# Designing a minibinder for Paenibacillus RNA polymerase subunit sigma-70

Our target sequence: MTPAQLTIAAQKGDAEAFAALMEMHQSRLYRIAYAYLHNEGDALEAIQETTFRAYRKLQKLKEPSYFATWVIRILLNYCADERKRKSRFSHVTEIHEPSGWDRPEDPDLAAAVTGLDRNCKQIIILSYFEGFSLTEVADILEIPTGTVKSRLHRALGQLRDQLETKGDASS

Our starting binder: QEFDFKKILEGADSEESLRHRMRKLFKEFFKQARKSSSDPPERSILLNRFRRELIITFAKIFQKLDKQ

Folding the sequences together gives this model.
């Protein structure tokens, strides 16, 4: 079954179709959540909560072929809420991202992404790491496509600067 | 093991109770998977299998609660 066919079946109450649909997307959801939350346990919890929220809202999804962008939006909303909740305890915890944040395959890139502001970070994760089109990123983030393009241009410039600085490696 | 989580989820009398029970079950299973394997890919496989069964059971119970 295609993803759109699974979505239609899940909207009709097929629990196995819904489970298959979530299983299909969970590696991507994990990568996005981990990039945002920087903790395996927190990322897995984000997927679980996203699963619950997605099922509650599934009937509101008018275009079944957009399930992937739609579920990622739900995930990002959860991750933003979770970051706010944690920041309410900021006097005890450090809120800044460590400059040495690593992904297993590309530690210099991970560190550079950590240095981006939230909006630029989301653009880079969705566009370059997950391969979404600018239109899809605009839908996920609920902003105009022109805003996505300008933020992407700015984010790429910041990444280039961070990678050049990291390559010189005085830290 | 599987029928234990079904009893726990079937005890939910509201969407919020179901959400809470689902969250707790997943956290407990993650702890067990971490104790059984320190290898992230192996843990991911175990968690995916459990999550699939949890989601199926959750969706069926959610439908019953929504139709009340």
């Amino acid at each position: 079954m295609t993803p759109a066919q699974l979505t239609i079946a899940a909207q009709k109450g097929d629990a196995e179709a819904f489970a298959a649909l979530m299983e299909m997307h969970q590696s991507r959801l994990y990568r996005i959540a981990y990039a945002y939350l920087h903790n395996e346990g927190d990322a897995l919890e984000a997927i679980q909560e996203t699963t619950f929220r997605a099922y509650r809202k599934l009937q509101k999804l008018k275009e079944p072929s957009y399930f992937a962008t739609w579920v990622i939006r739900i995930l990002l909303n959860y991750c933003a809420d979770e970051r706010k909740r944690k920041s309410r305890f900021s006097h005890v915890t450090e809120i800044h991202e460590p400059s040495g944040w690593d992904r297993p395959e590309d530690p210099d890139l991970a560190a550079a992404v950590t240095g981006l502001d939230r909006n630029c970070k989301q653009i880079i994760i969705l566009s370059y790491f997950e391969g979404f089109s600018l239109t899809e990123v605009a839908d996920i983030l609920e902003i105009p496509t022109g805003t996505v393009k300008s933020r992407l241009h700015r984010a790429l410039g910041q990444l280039r600067d961070q990678l050049e600085t990291k390559g010189d490696a005085s830290s | 093991q599987e029928f234990d989580f079904k009893k726990i989820l079937e005890g939910a009398d509201s969407e919020e109770s179901l959400r809470h029970r689902m969250r707790k079950l997943f956290k407990e299973f993650f702890k067990q998977a971490r104790k059984s394997s320190s290898d992230p890919p192996e843990r991911s496989i175990l968690l995916n299998r459990f999550r699939r069964e949890l989601i199926i059971t959750f969706a069926k119970i959610f439908q019953k609660l929504d139709k009340q």

Every structure and binding effect here is a model's prediction, and none is an experimental finding.

## Helix 3 and its neighbours

Our first candidate changes N to D at binder position 48, and the modelled interface holds steady. Either side chain hydrogen-bonds to target Q26, so the added charge seems tolerable.

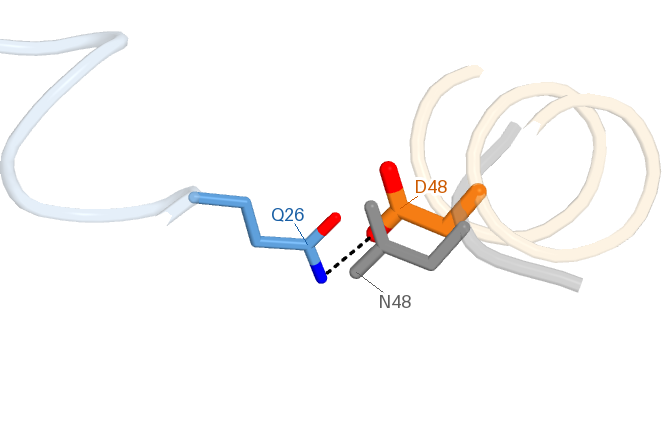
N to D at position 48 beside target Q26, with the old side chain gray, the new one orange and target residues blue. In every panel, a dashed line is a polar contact in that particular model; the discussion ignores those that don't recur across predictions.

Next, I to E at position 55: the modelled interface deteriorates. Binder I55 nestles among target F18, A19, M22 and T51, and with E there, no reliable binding pose emerges. Burying a charge in this largely nonpolar patch is probably costly.

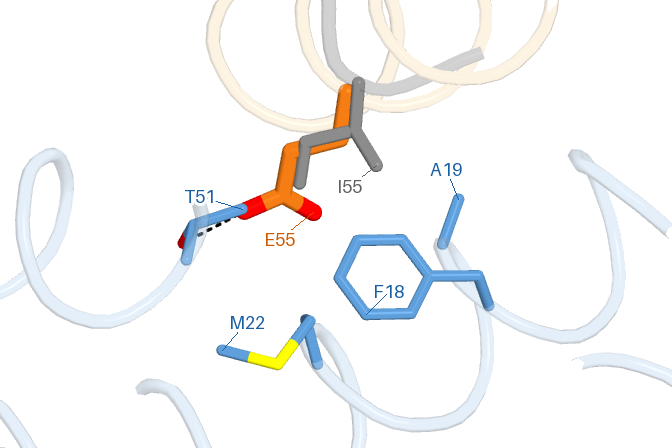
I to E at position 55, with target F18, A19, M22 and T51.

Now take F to A at position 26, N to R at 48 and K to A at 67. Together they leave the modelled interface about level. Binder A26 still meets target Q48 but loses L44, while binder R48 leaves target Q26 to rest against E23. Position 67 has no lasting contact either way.

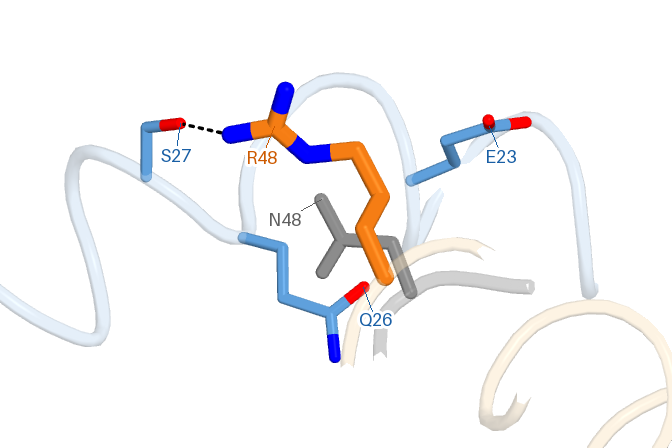
N to R at position 48, with target E23, Q26 and S27.

With R to K at position 51, L to F at 54 and F to L at 62, the modelled interface again hardly changes. Binder K51 touches target Q26 but loses the hydrogen bond and the contact with I47. Binder F54 finds no steady partner, and L62 keeps target Y55 but not R56. A salt bridge forms between binder D66 and target R56 as another disappears, so gains and losses may cancel.

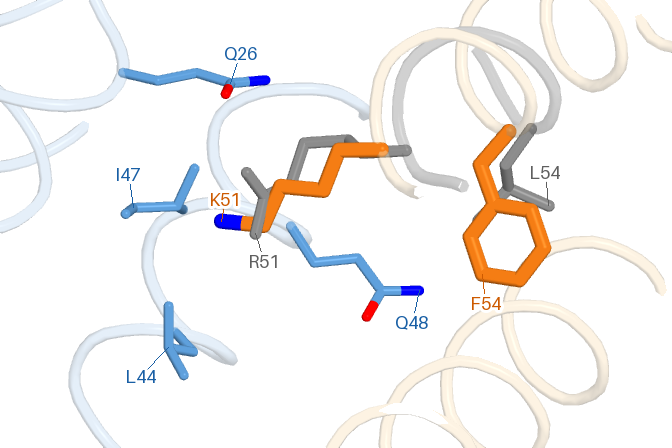
R to K at position 51 and L to F at 54, with target Q26, L44, I47 and Q48.

What about L to V at position 54 alone? The modelled interface improves, and this becomes the parent sequence. Binder L54 only grazes target Q48, V54 has no stable contact, and binder F26 loses target L44. The contacts don't explain this gain.

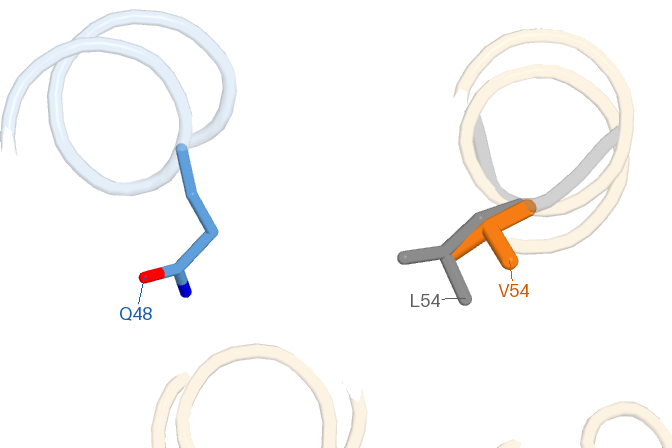
L to V at position 54, beside target Q48.

## The aromatic and acidic patches

We combine M to G at position 22, F to Y at 58 and F to Q at 62, and the modelled interface deteriorates sharply. In the parent, binder M22 touches target T51, while both phenylalanines lie against target F52 and Y55. The candidate has no dependable pose. Lost nonpolar surface and a helix loosened by glycine are plausible causes, but we cannot separate the mutations.

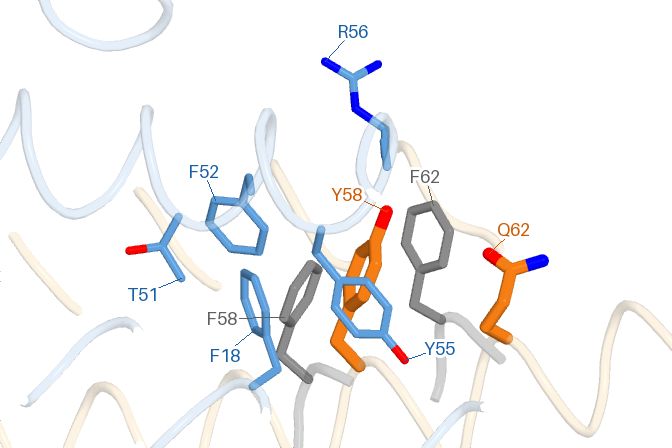
F to Y at position 58 and F to Q at 62, with target F18, T51, F52, Y55 and R56.

The next mutation is F to R at position 30, and the modelled interface deteriorates. The binder's ring covers target E40, G41 and L44, whereas arginine keeps only L44. Despite the nearby acid, this spot seems to prefer a broad, flat side chain.

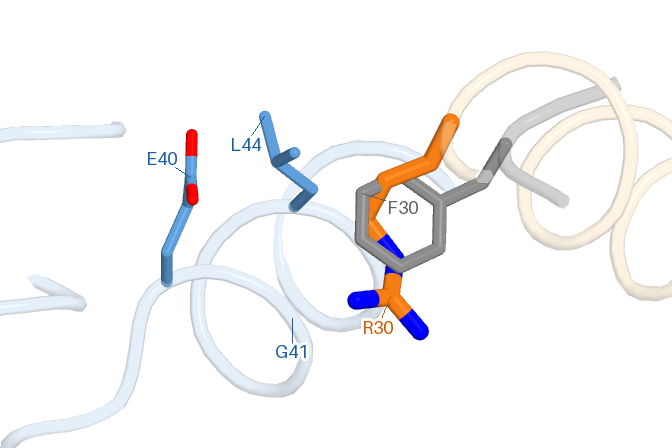
F to R at position 30, with target E40, G41 and L44.

Reversing a charge, R to E at position 52, also makes the modelled interface deteriorate. Binder R52 forms salt bridges with target E16 and E23. Glutamate probably repels them, and the pose becomes uncertain.

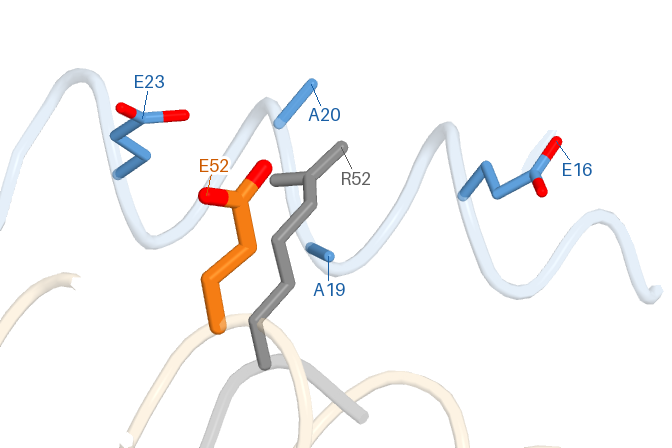
R to E at position 52, with target E16, A19, A20 and E23.

Then come R to Y at position 19, F to M at 62 and Q to L at 63. The modelled interface deteriorates badly. In the parent, binder R19 pairs with target E49, F62 lies across target F52, Y55 and R56, and Q63 hydrogen-bonds to target Y55 and the G13 backbone. No convincing pose remains, and this candidate alone cannot tell us which change matters.

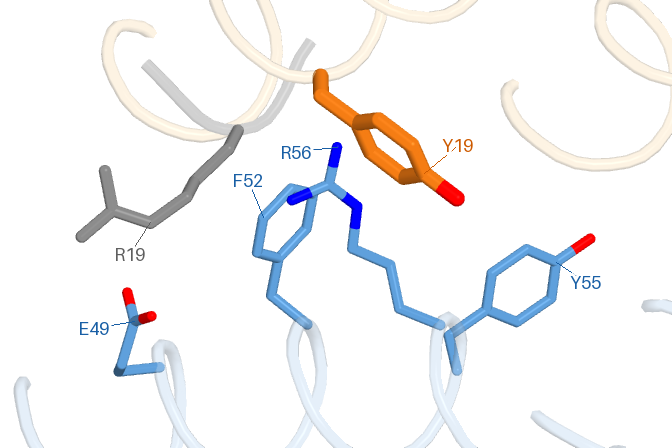
R to Y at position 19, with target E49, F52, Y55 and R56.

## Along helix 3

For R to N at position 51, the modelled interface is essentially unchanged. In this parent, binder R51 only brushes the target, and N51 sits against target Q26. There seems little to lose by shortening it.

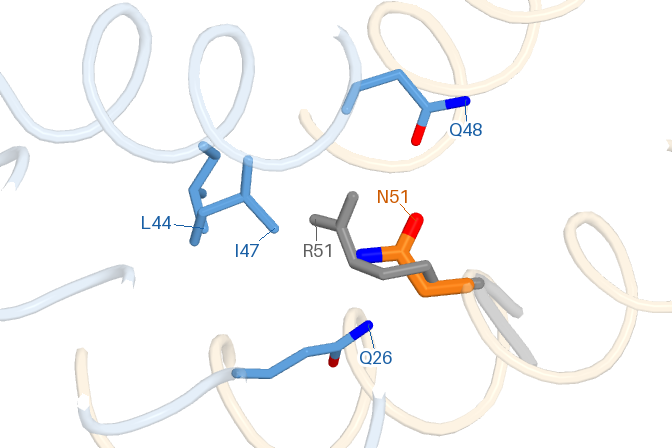
R to N at position 51, with target Q26, L44, I47 and Q48.

Remove just a methyl group, A to G at position 59, and the modelled interface deteriorates. Binder A59 fits against target A15 and Y55, and with glycine the pose is unresolved. It may leave a gap, make the helix more flexible, or both.

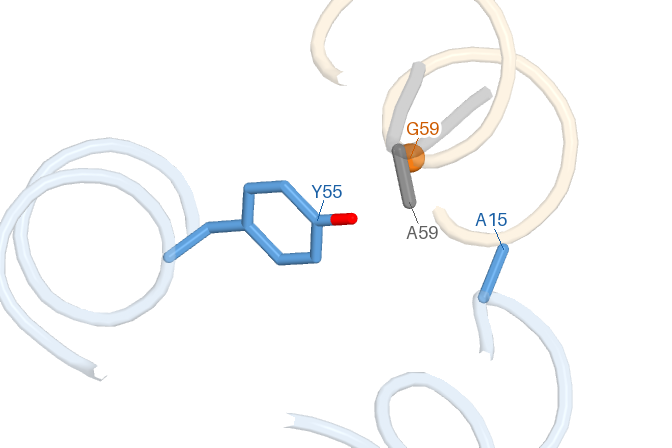
A to G at position 59, with target A15 and Y55.

Shortening Q to N at position 63 improves the modelled interface, giving us a new parent sequence. Binder N63 keeps the hydrogen bonds to target Y55 and the G13 backbone, and now leans on Y55 rather than G13. The shorter amide perhaps fits more snugly.

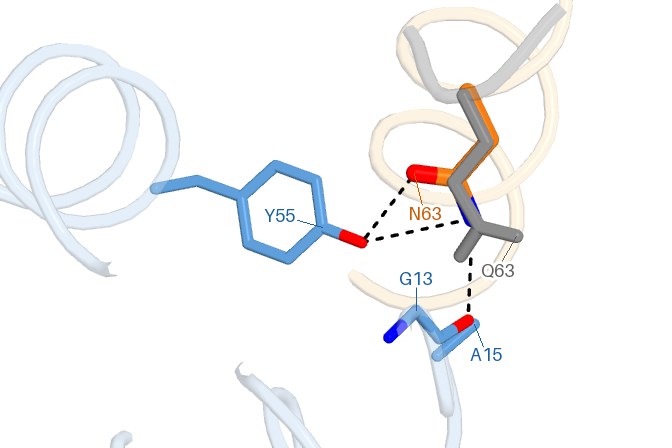
Q to N at position 63, with target G13, A15 and Y55.

## Helix 2, the loop and the start of helix 3

Here is R to Y at position 19 by itself, and the modelled interface deteriorates steeply. Binder Y19 still touches target F52, but a hydrogen bond replaces the salt bridge to E49. Binder K27 also loses its bridge to target E45. Charge pairing here appears to outweigh any repulsion from target R53.

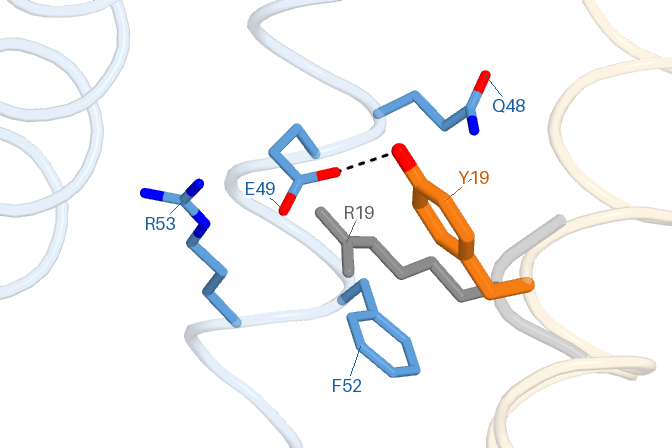
R to Y at position 19, with target Q48, E49, F52 and R53.

In the loop, P to A at position 40 makes little difference to the modelled interface. Binder P40 only skims target D102 and alanine makes no steady contact, suggesting a peripheral position.

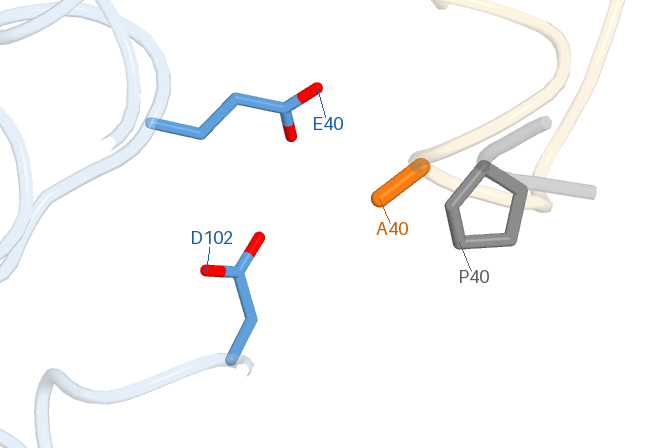
P to A at position 40, with target E40 and D102.

Now consider L to Y at position 47, N to R at 48 and R to Y at 52. The modelled interface improves, and all three enter the parent sequence. Binder Y47 keeps the contact with target L44. Binder Y52 gives up the salt bridges and settles against target A19, while binder R48 takes over the pairing with target E23.

Nearby, binder R34 replaces R43 as the partner of target E40, and binder P41 and E42 reach target E40 and Y30, respectively. No mutation gets sole credit, but position 52 evidently need not be positive in this setting.

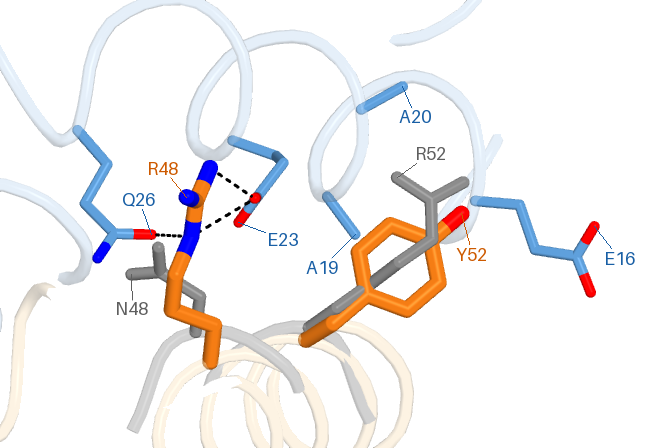
R to Y at position 52 and N to R at 48, with target E16, A19, A20, E23 and Q26.

On this parent we revisit R to Y at position 19, and the modelled interface deteriorates. Again the salt bridge to target E49 becomes a hydrogen bond, and binder F62 loses target F52. A new bridge from binder R43 to target D102 apparently cannot compensate.

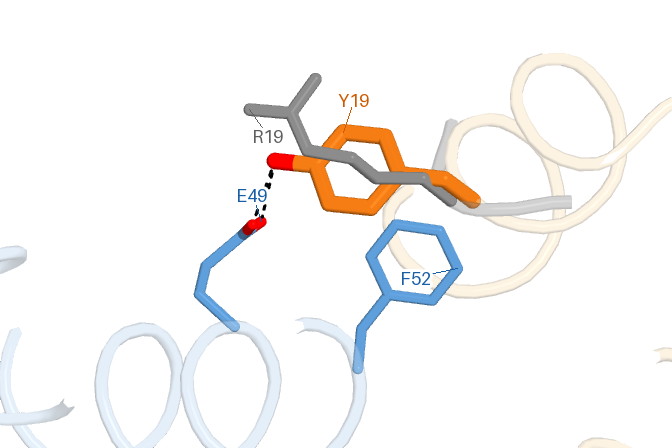
R to Y at position 19, with target E49 and F52.

We turn to R to M at position 19, F to N at 30 and Y to M at 47. The modelled interface deteriorates severely, and the binder shifts. Its M19 meets target R56 instead of E49 and F52, and its N30 scarcely reaches target L44, though M47 keeps that contact. Binder R23 also loses its bridge to target E45. This fits the earlier losses at 19 and 30, without isolating either.

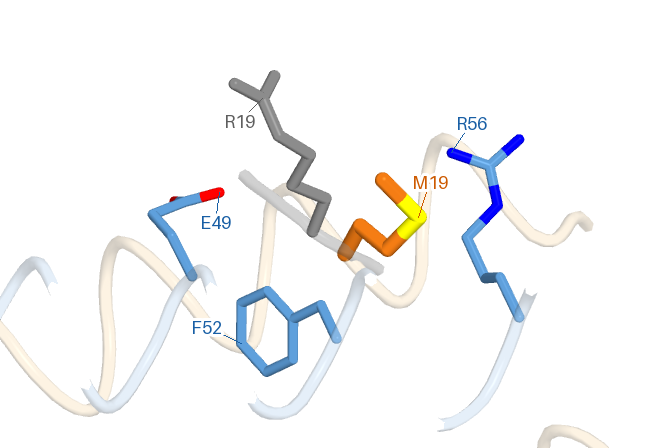
R to M at position 19, with target E49, F52 and R56.

## What this target wants

Our best design carries L to Y at position 47, N to R at 48, R to Y at 52, L to V at 54 and Q to N at 63. Its modelled interface is confidently placed and greatly improved over the start.

Its sequence: QEFDFKKILEGADSEESLRHRMRKLFKEFFKQARKSSSDPPERSILYRRFRYEVIITFAKIFNKLDKQ

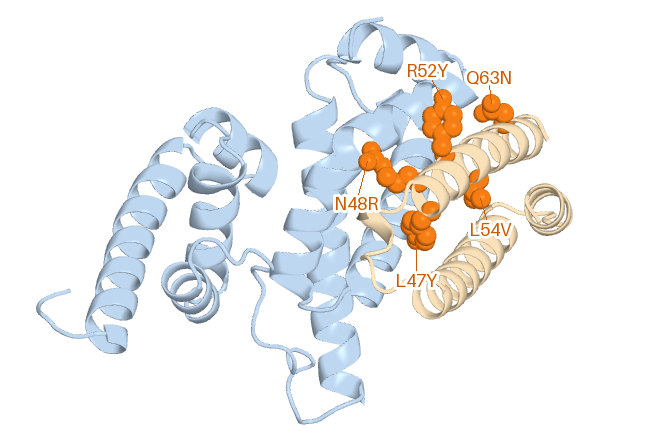
The final complex, with the target pale blue, the binder pale orange and side chains that differ from the start as orange spheres.

The predictions favor a nonpolar face on binder helix 3: I55 in the patch around target F18 and M22, A59 against target A15 and Y55, and F58 and F62 over target F52 and Y55. The phenylalanines are never changed alone, and leucine is tolerated at 62 in one combination. Beside them, the short amide of binder N63 supplies hydrogen bonds.

On helix 2, they favor binder R19 facing target E49, with R23 and K27 pairing with target E45, and the ring of F30 covering target G41 and L44. Binder Y47, R48 and Y52 are favored as a set, keeping a positive charge by target E23. Valine is preferred at 54 for unclear reasons, while 40 and 51 look permissive.

Finally, the predictions argue against glutamate at binder positions 52 or 55, glycine at 59, arginine at 30, and trading the charge at 19 for tyrosine.